User: The target is NADH:ubiquinone oxidoreductase intermediate-associated protein 30 domain-containing protein, from Gammaproteobacteria.

Target sequence: MAILTFSSASFGGGLSPLIDDFSDATNNNLGIPRQFLNDTLAGGSTTTAQEVVQGIITAKGEIIPPRGQPGWASMILPLDSQSLPKDASAFEGVRLLIKINSGSMSISANSTEITNFDYHAAPIAVAADGKFHEVKIPFAAMKRAWSEQSPLNTKTINSLSIVAFGLQKSAFDFALDEVSFY

Starting minibinder: MSEEEEEEIEEENEKEAKEVKKKKMKAMKKFAEKVSSIPSKATRLLLFNEAAKHAMHQFVFFLKGLKIAEEVKEKLIEELIEFLQKEKKKLQ

Predicted structure:
Amino acid sequence: MAILTFSSASFGGGLSPLIDDFSDATNNNLGIPRQFLNDTLAGGSTTTAQEVVQGIITAKGEIIPPRGQPGWASMILPLDSQSLPKDASAFEGVRLLIKINSGSMSISANSTEITNFDYHAAPIAVAADGKFHEVKIPFAAMKRAWSEQSPLNTKTINSLSIVAFGLQKSAFDFALDEVSFY
Amino acid sequence: MSEEEEEEIEEENEKEAKEVKKKKMKAMKKFAEKVSSIPSKATRLLLFNEAAKHAMHQFVFFLKGLKIAEEVKEKLIEELIEFLQKEKKKLQ
Repeated sequence: MAILTFSSASFGGGLSPLIDDFSDATNNNLGIPRQFLNDTLAGGSTTTAQEVVQGIITAKGEIIPPRGQPGWASMILPLDSQSLPKDASAFEGVRLLIKINSGSMSISANSTEITNFDYHAAPIAVAADGKFHEVKIPFAAMKRAWSEQSPLNTKTINSLSIVAFGLQKSAFDFALDEVSFY
Repeated sequence: MSEEEEEEIEEENEKEAKEVKKKKMKAMKKFAEKVSSIPSKATRLLLFNEAAKHAMHQFVFFLKGLKIAEEVKEKLIEELIEFLQKEKKKLQ
């Protein structure tokens, strides 16, 4: 008995919805390494530990801000190996399969058109109930932090940032099973 | 509070401020060295942009929080713009 299998055809030119299912310890599904940094570059003492196990990344530590400044820890998911703009205009936003045990978090979609280092971001809000939740964050809900509001140009996105932050010493603990466009 | 106690508090504040500045300079040096060692130009720019995003956010919120006249804020912003234009010309 022959088993009939269908291979999906490879499509050139466009972004696929799947960004990262955490099946690889280092790279997202686009084959690009995840990047991590935190406020230690500004004299803070935030600690971060991340680990990929069985298709889940966990990231946890303590936000320990520099004096007089917010503390932060960022995970960056690049969309292009040369940081060139990618066209995500076929999608409505970003979908996360996420569990937040503690901490305050946000996501930004980073546009190559931004010249003043502002960003378009939205909070990631889920119940801290020990379970993964599907969170859909529309691009239209992502707002500039301090500049005059303008729509995100979704034809120009080169990366996503997932950020834990705090104004005082606080624990953060989250896990991601998937990051995708929707 | 005695005059001697006030002098001790001022010395401790000056020492603490000096140590904070030294820590920040060491942290920026370590970041620059780490980023410079990364072979990929794209990765270096990505990390620089993420760091700059946080730095600019902090600066703008500080500026908005200042309780000074709007005319003074406008003049300070104009002076910053002129400084940045000069720095840009050094790169050309």

Model: All structures and outcomes here come from computed predictions, not from measurements.

User: What does His54Gln do in the binder's second helix?

Model: His54Gln is predicted to be deleterious. His54 rests against target Trp72 and hydrogen-bonds to target Ser74. With glutamine, this design cannot be placed reliably on the target, so the contacts leave the cause open. The starting sequence remains the working design.

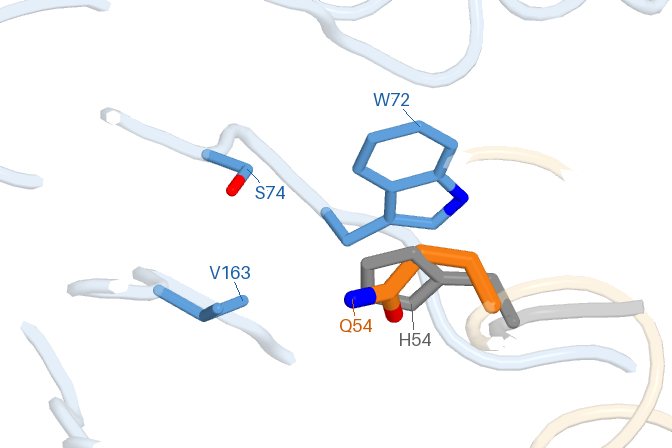
His54Gln, with the old side chain in gray, the new one in orange, and target Trp72, Ser74 and Val163 in blue. Here and below, any dashes link polar atoms that lie close in one sampled model; the text goes by what most predictions agree on, which may be fewer bonds.

User: What about Ala42Met, earlier in that helix?

Model: Ala42Met is neutral in the prediction and is not kept. Methionine preserves alanine's packing against target Gln82 and its backbone hydrogen bond to Ser83, and adds packing against Ser83. Elsewhere, binder Lys53 and His57 lose their hydrogen bonds to target Ser108 and Tyr119, respectively, which may offset the gain.

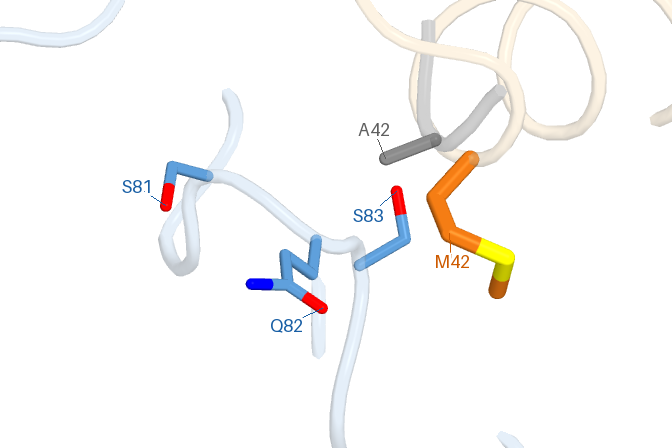
Ala42Met beside target Ser81, Gln82 and Ser83.

User: How does His54Glu fare?

Model: His54Glu gives a poorer predicted binder, so histidine stays. The mutation replaces the ring beside target Trp72 and Ser74 with a negatively charged group. Burying that charge may be costly, though there is no dependable model of the complex to confirm it.

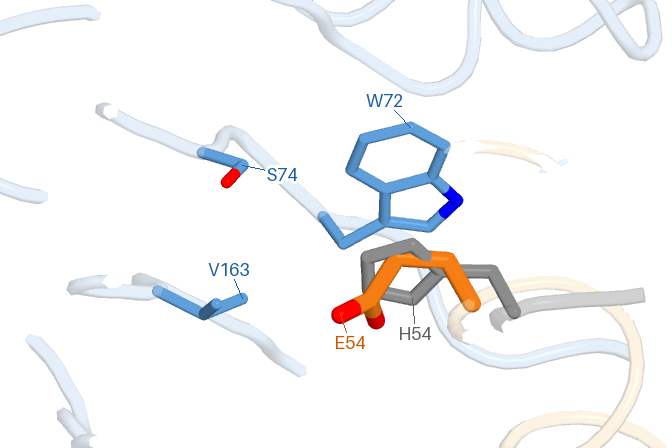
His54Glu with target Trp72, Ser74 and Val163.

User: And Ala27Phe, in the first helix?

Model: Ala27Phe scores about level with the working design and is set aside. Alanine sits against target Leu41, whereas the much larger phenylalanine finds no lasting partner. Binder Met56 also loses touch with target Phe117. Neither lost contact appears essential.

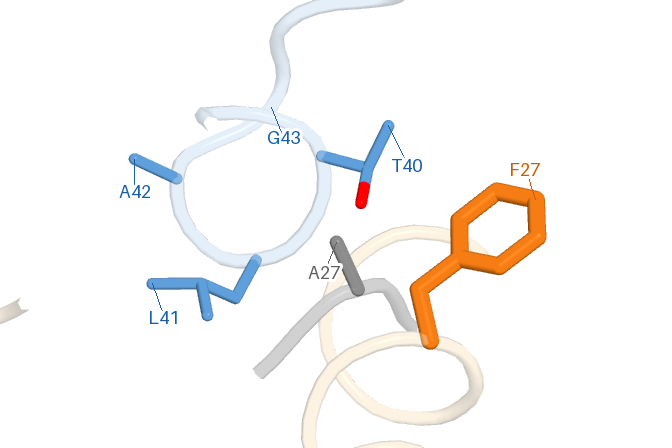
Ala27Phe near target Thr40, Leu41, Ala42 and Gly43.

User: What happens with Lys53Arg, in the second helix?

Model: Lys53Arg comes out ahead in the prediction and joins the working design. Lysine hydrogen-bonds to target Ser108 and lies against Tyr119. Arginine gives up that bond but packs against target Asn110 and Phe117 as well as Tyr119. Binder Leu46 also reaches target Gln35, while binder His57 loses its hydrogen bond to target Tyr119 and its packing against Trp146. Since the charge is unchanged, the benefit may come from fuller coverage of the aromatic patch.

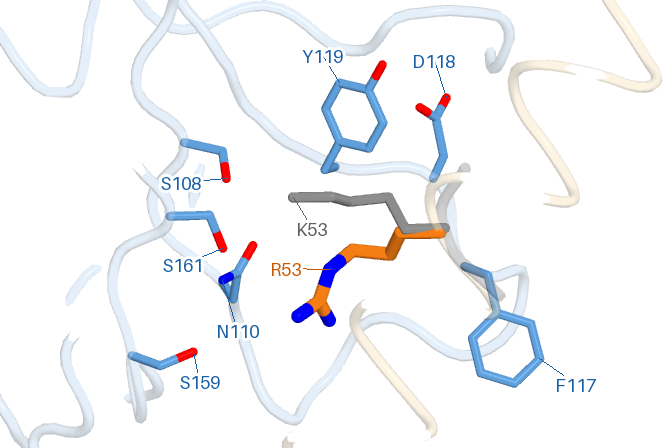
Lys53Arg among target residues including Ser108, Asn110, Phe117 and Tyr119.

User: What does Ala55Val do, two residues along?

Model: Ala55Val is predicted to be neutral, and alanine is retained. Alanine has no consistent target contact, and valine only grazes target Ala42. Changes elsewhere may cancel out: binder Lys24 gains a hydrogen bond to target Gln69, for example, while binder His54 loses its bond to target Ser74.

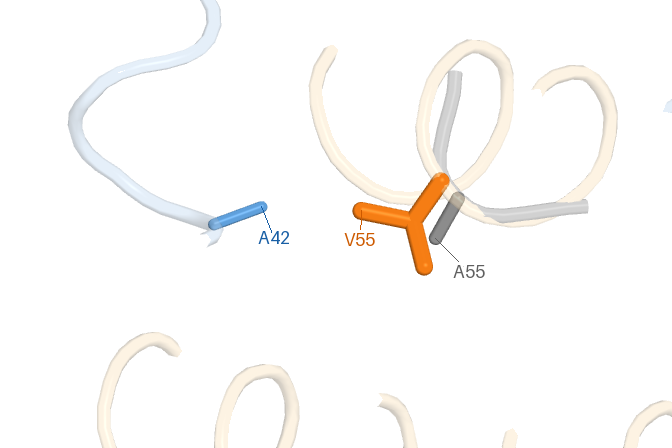
Ala55Val next to target Ala42.

User: How does the round with Glu50Arg go?

Model: Glu50Arg scores far below the working design and is dropped. From the second helix, Glu50 nestles against target Leu37, Ser74 and Ile76 and hydrogen-bonds to Ser74 and Ser161. The arginine variant has no convincing placement. A carboxylate readily accepts hydrogen bonds from serine hydroxyls, and a longer, positive donor probably suits this spot in neither shape nor chemistry.

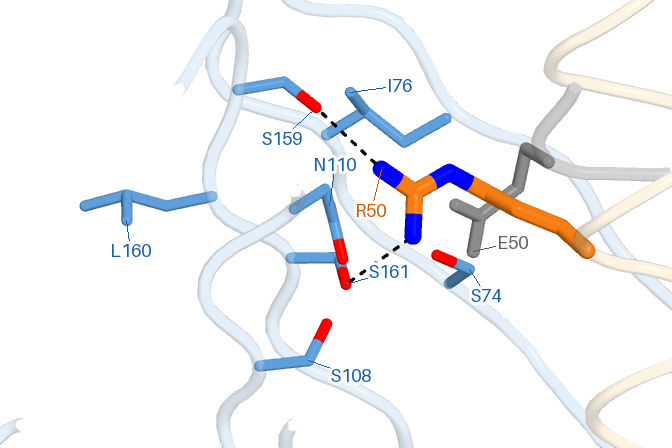
Glu50Arg with nearby target residues, including Ser74, Ile76 and Ser161.

User: What is the effect of His54Ile?

Model: The predicted effect of His54Ile is strongly negative, so it is not adopted. In the working design, His54 contacts target Trp72 and Val163 and hydrogen-bonds to Ser74. With isoleucine, the binder's position becomes uncertain. A nonpolar side chain that branches close to the backbone may fit this partly polar site badly.

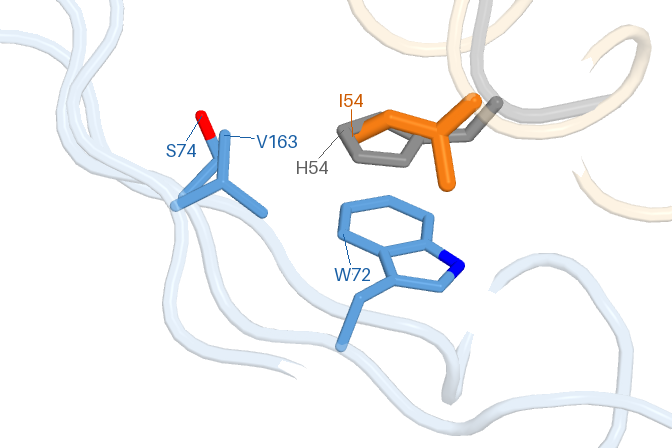
His54Ile beside target Trp72, Ser74 and Val163.

User: And Arg53Val?

Model: Arg53Val makes little difference to the prediction, and arginine stays. Valine loses target Asn110 but still packs against Phe117 and Tyr119, while binder Ala27 slips off target Leu41. This suggests that covering the aromatic pair matters more at position 53 than length or positive charge.

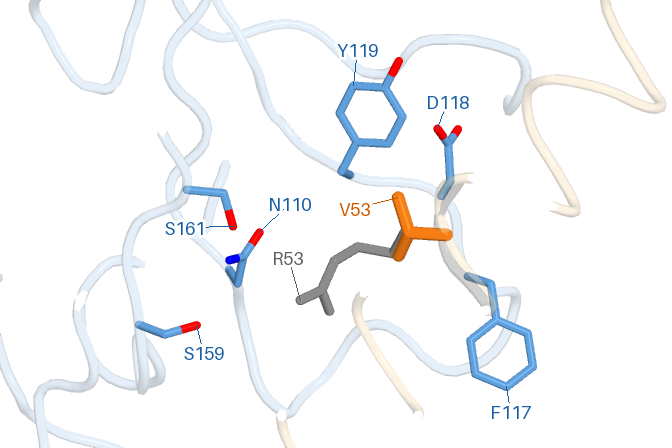
Arg53Val among target residues including Asn110, Phe117 and Tyr119.

User: How does Glu50Lys compare with the working design?

Model: Glu50Lys is a much poorer predicted binder and is discarded. Lysine cannot accept the hydrogen bonds that glutamate takes from target Ser74 and Ser161, and no reliable arrangement of the complex emerges. Both positive replacements fare badly, which points to a preference for the carboxylate, although they do not separate charge from shape.

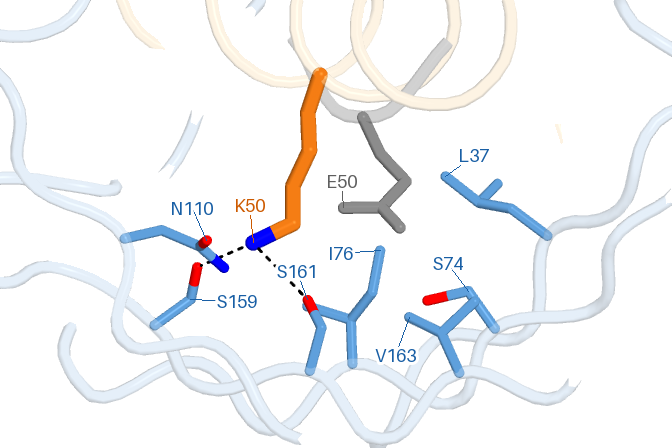
Glu50Lys with surrounding target residues, including Leu37, Ser74, Ile76 and Ser161.

User: What about Phe48Gly, also in the second helix?

Model: Phe48Gly is predicted to be highly deleterious, so phenylalanine remains. Its ring lies against target Phe117, and without it the model cannot settle on a position for the binder. Glycine both removes aromatic packing and tends to destabilize helices, and either could account for the drop.

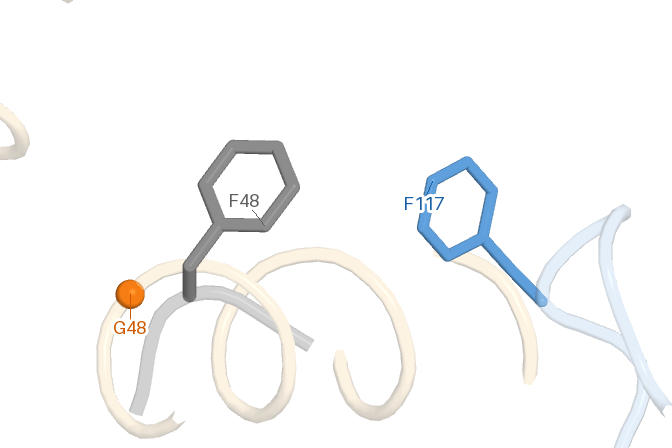
Phe48Gly opposite target Phe117.

User: What does Val60Met do, farther along that helix?

Model: Val60Met comes out about even in the prediction and is not carried forward. Either side chain packs against target Trp146. Binder Lys64 gains a hydrogen bond to that tryptophan's backbone, but binder Gln58 loses its bond to the backbone of target Pro70, and binder Phe61 leaves target Pro70 and Leu167. The broad indole ring seems to accept either hydrophobic partner.

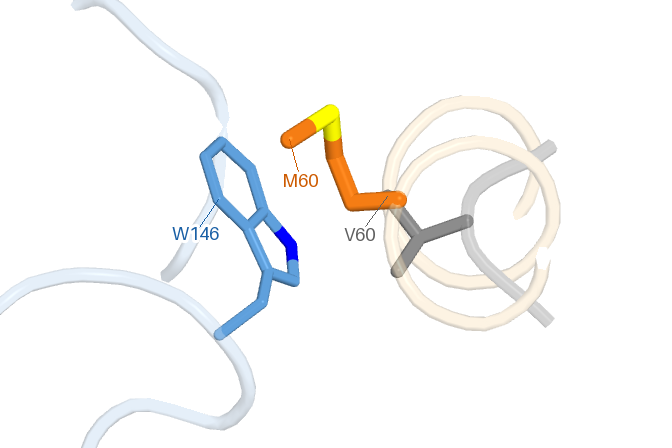
Val60Met beside target Trp146.

User: What does His54Gln do in the current working design?

Model: His54Gln now comes out far ahead in the prediction and is kept. Glutamine stays against target Trp72, without histidine's Val163 contact or Ser74 hydrogen bond. Binder Lys24 gains a hydrogen bond to target Gln69, binder Gln58 gains packing against Trp72, and binder Ala27 shifts from target Leu41 to Ala42.

The same mutation is deleterious in the opening round, and the only sequence difference is Arg53 in place of Lys53, so its effect depends on its neighbor. With arginine present, a flexible, neutral amide may let the helices seat better, though the contacts do not fully explain the reversal.

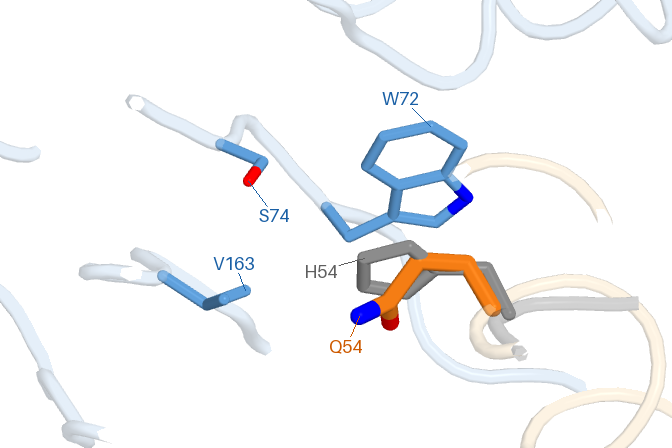
His54Gln alongside target Trp72, Ser74 and Val163.

User: How does His57Phe fare, one helical turn along?

Model: His57Phe scores far below the working design and is rejected. Histidine only brushes target Pro70, Tyr119, Ala145 and Trp146, whereas phenylalanine presses against Pro70 and Ala145. Contacts shift widely: binder Arg53 trades target Asn110 for a hydrogen bond to Ser108, binder Lys24 and Phe31 lose target Gln69 and Leu37, respectively, and binder Lys23 and Met56 gain contacts. The larger, nonpolar ring may nudge the binder into a less favorable position.

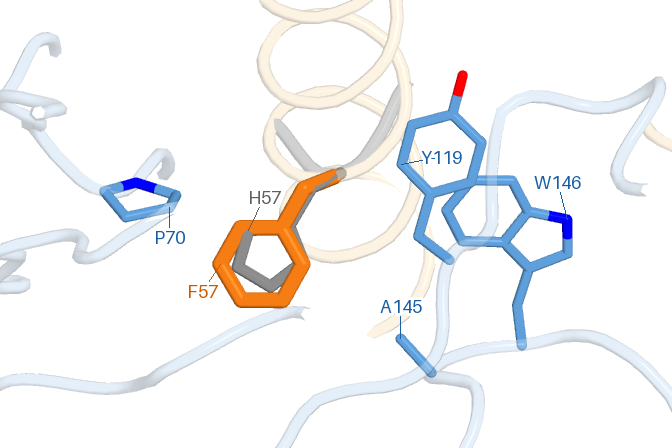
His57Phe amid target Pro70, Tyr119, Ala145 and Trp146.

User: And His57Asn?

Model: His57Asn is predicted to be neutral, leaving histidine in place. Instead of histidine's light contacts, asparagine packs against target Tyr119 and hydrogen-bonds to it. A compact polar residue appears to be tolerated here, but the added bond brings no clear predicted advantage.

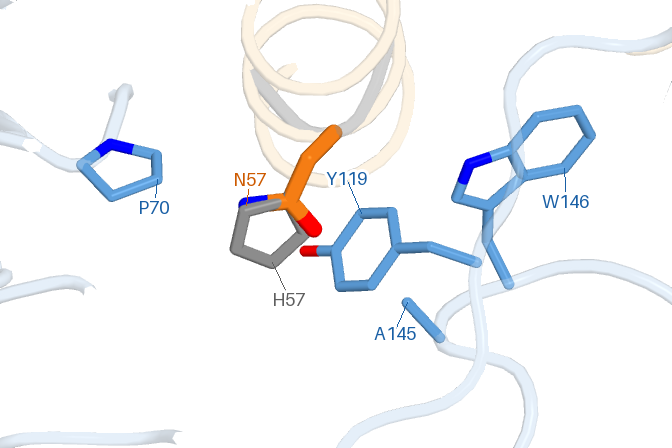
His57Asn with target Pro70, Tyr119, Ala145 and Trp146.

User: Which design is best overall?

Model: The design carrying Lys53Arg and His54Gln is a far better predicted binder than the start, and its interface is modelled with confidence.

Its sequence is: MSEEEEEEIEEENEKEAKEVKKKKMKAMKKFAEKVSSIPSKATRLLLFNEAARQAMHQFVFFLKGLKIAEEVKEKLIEELIEFLQKEKKKLQ

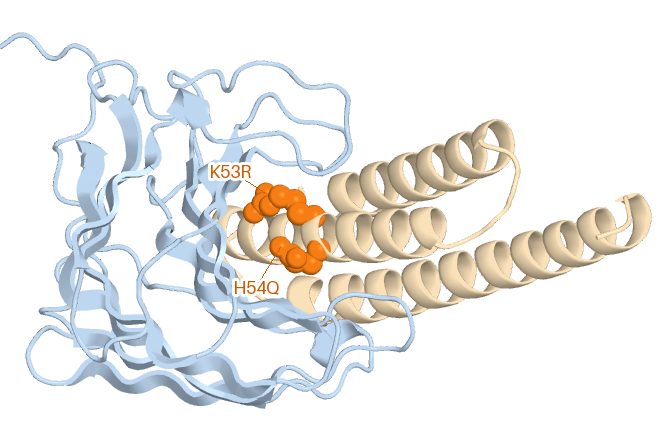
The whole final complex, with the target in pale blue, the binder in pale orange, and the Lys53Arg and His54Gln side chains as orange spheres.

User: What does this target want from a binder?

Model: The predictions favor a helix that combines a polar anchor with broad hydrophobic packing. Binder Glu50 supplies a carboxylate to target Ser74 and Ser161, and binder Phe48 supplies an aromatic ring to target Phe117. Position 53 favors a side chain that covers target Phe117 and Tyr119, as arginine and valine both do. At position 54, glutamine against target Trp72 does best when paired with Arg53.

Around that center, binder Phe31, Leu46, Leu47 and Ala51 cover the target's Leu37, Leu41, Ile76 and Pro78, while binder Gln58, Phe61 and Phe62 meet the target loop at Gln69 and Pro70. Binder Met56 and Val60, with Ile77, Ile81 and Leu84 from the third helix, cover target Trp146 and Phe117. Among these supporting positions only 60 is varied, and it accepts valine or methionine.

The predictions argue against a positive residue at binder position 50, glycine at 48, and phenylalanine at 57, where smaller polar side chains do better. At position 54, they disfavor isoleucine alongside Arg53, and both glutamate and glutamine alongside Lys53, so these neighboring positions are best chosen together.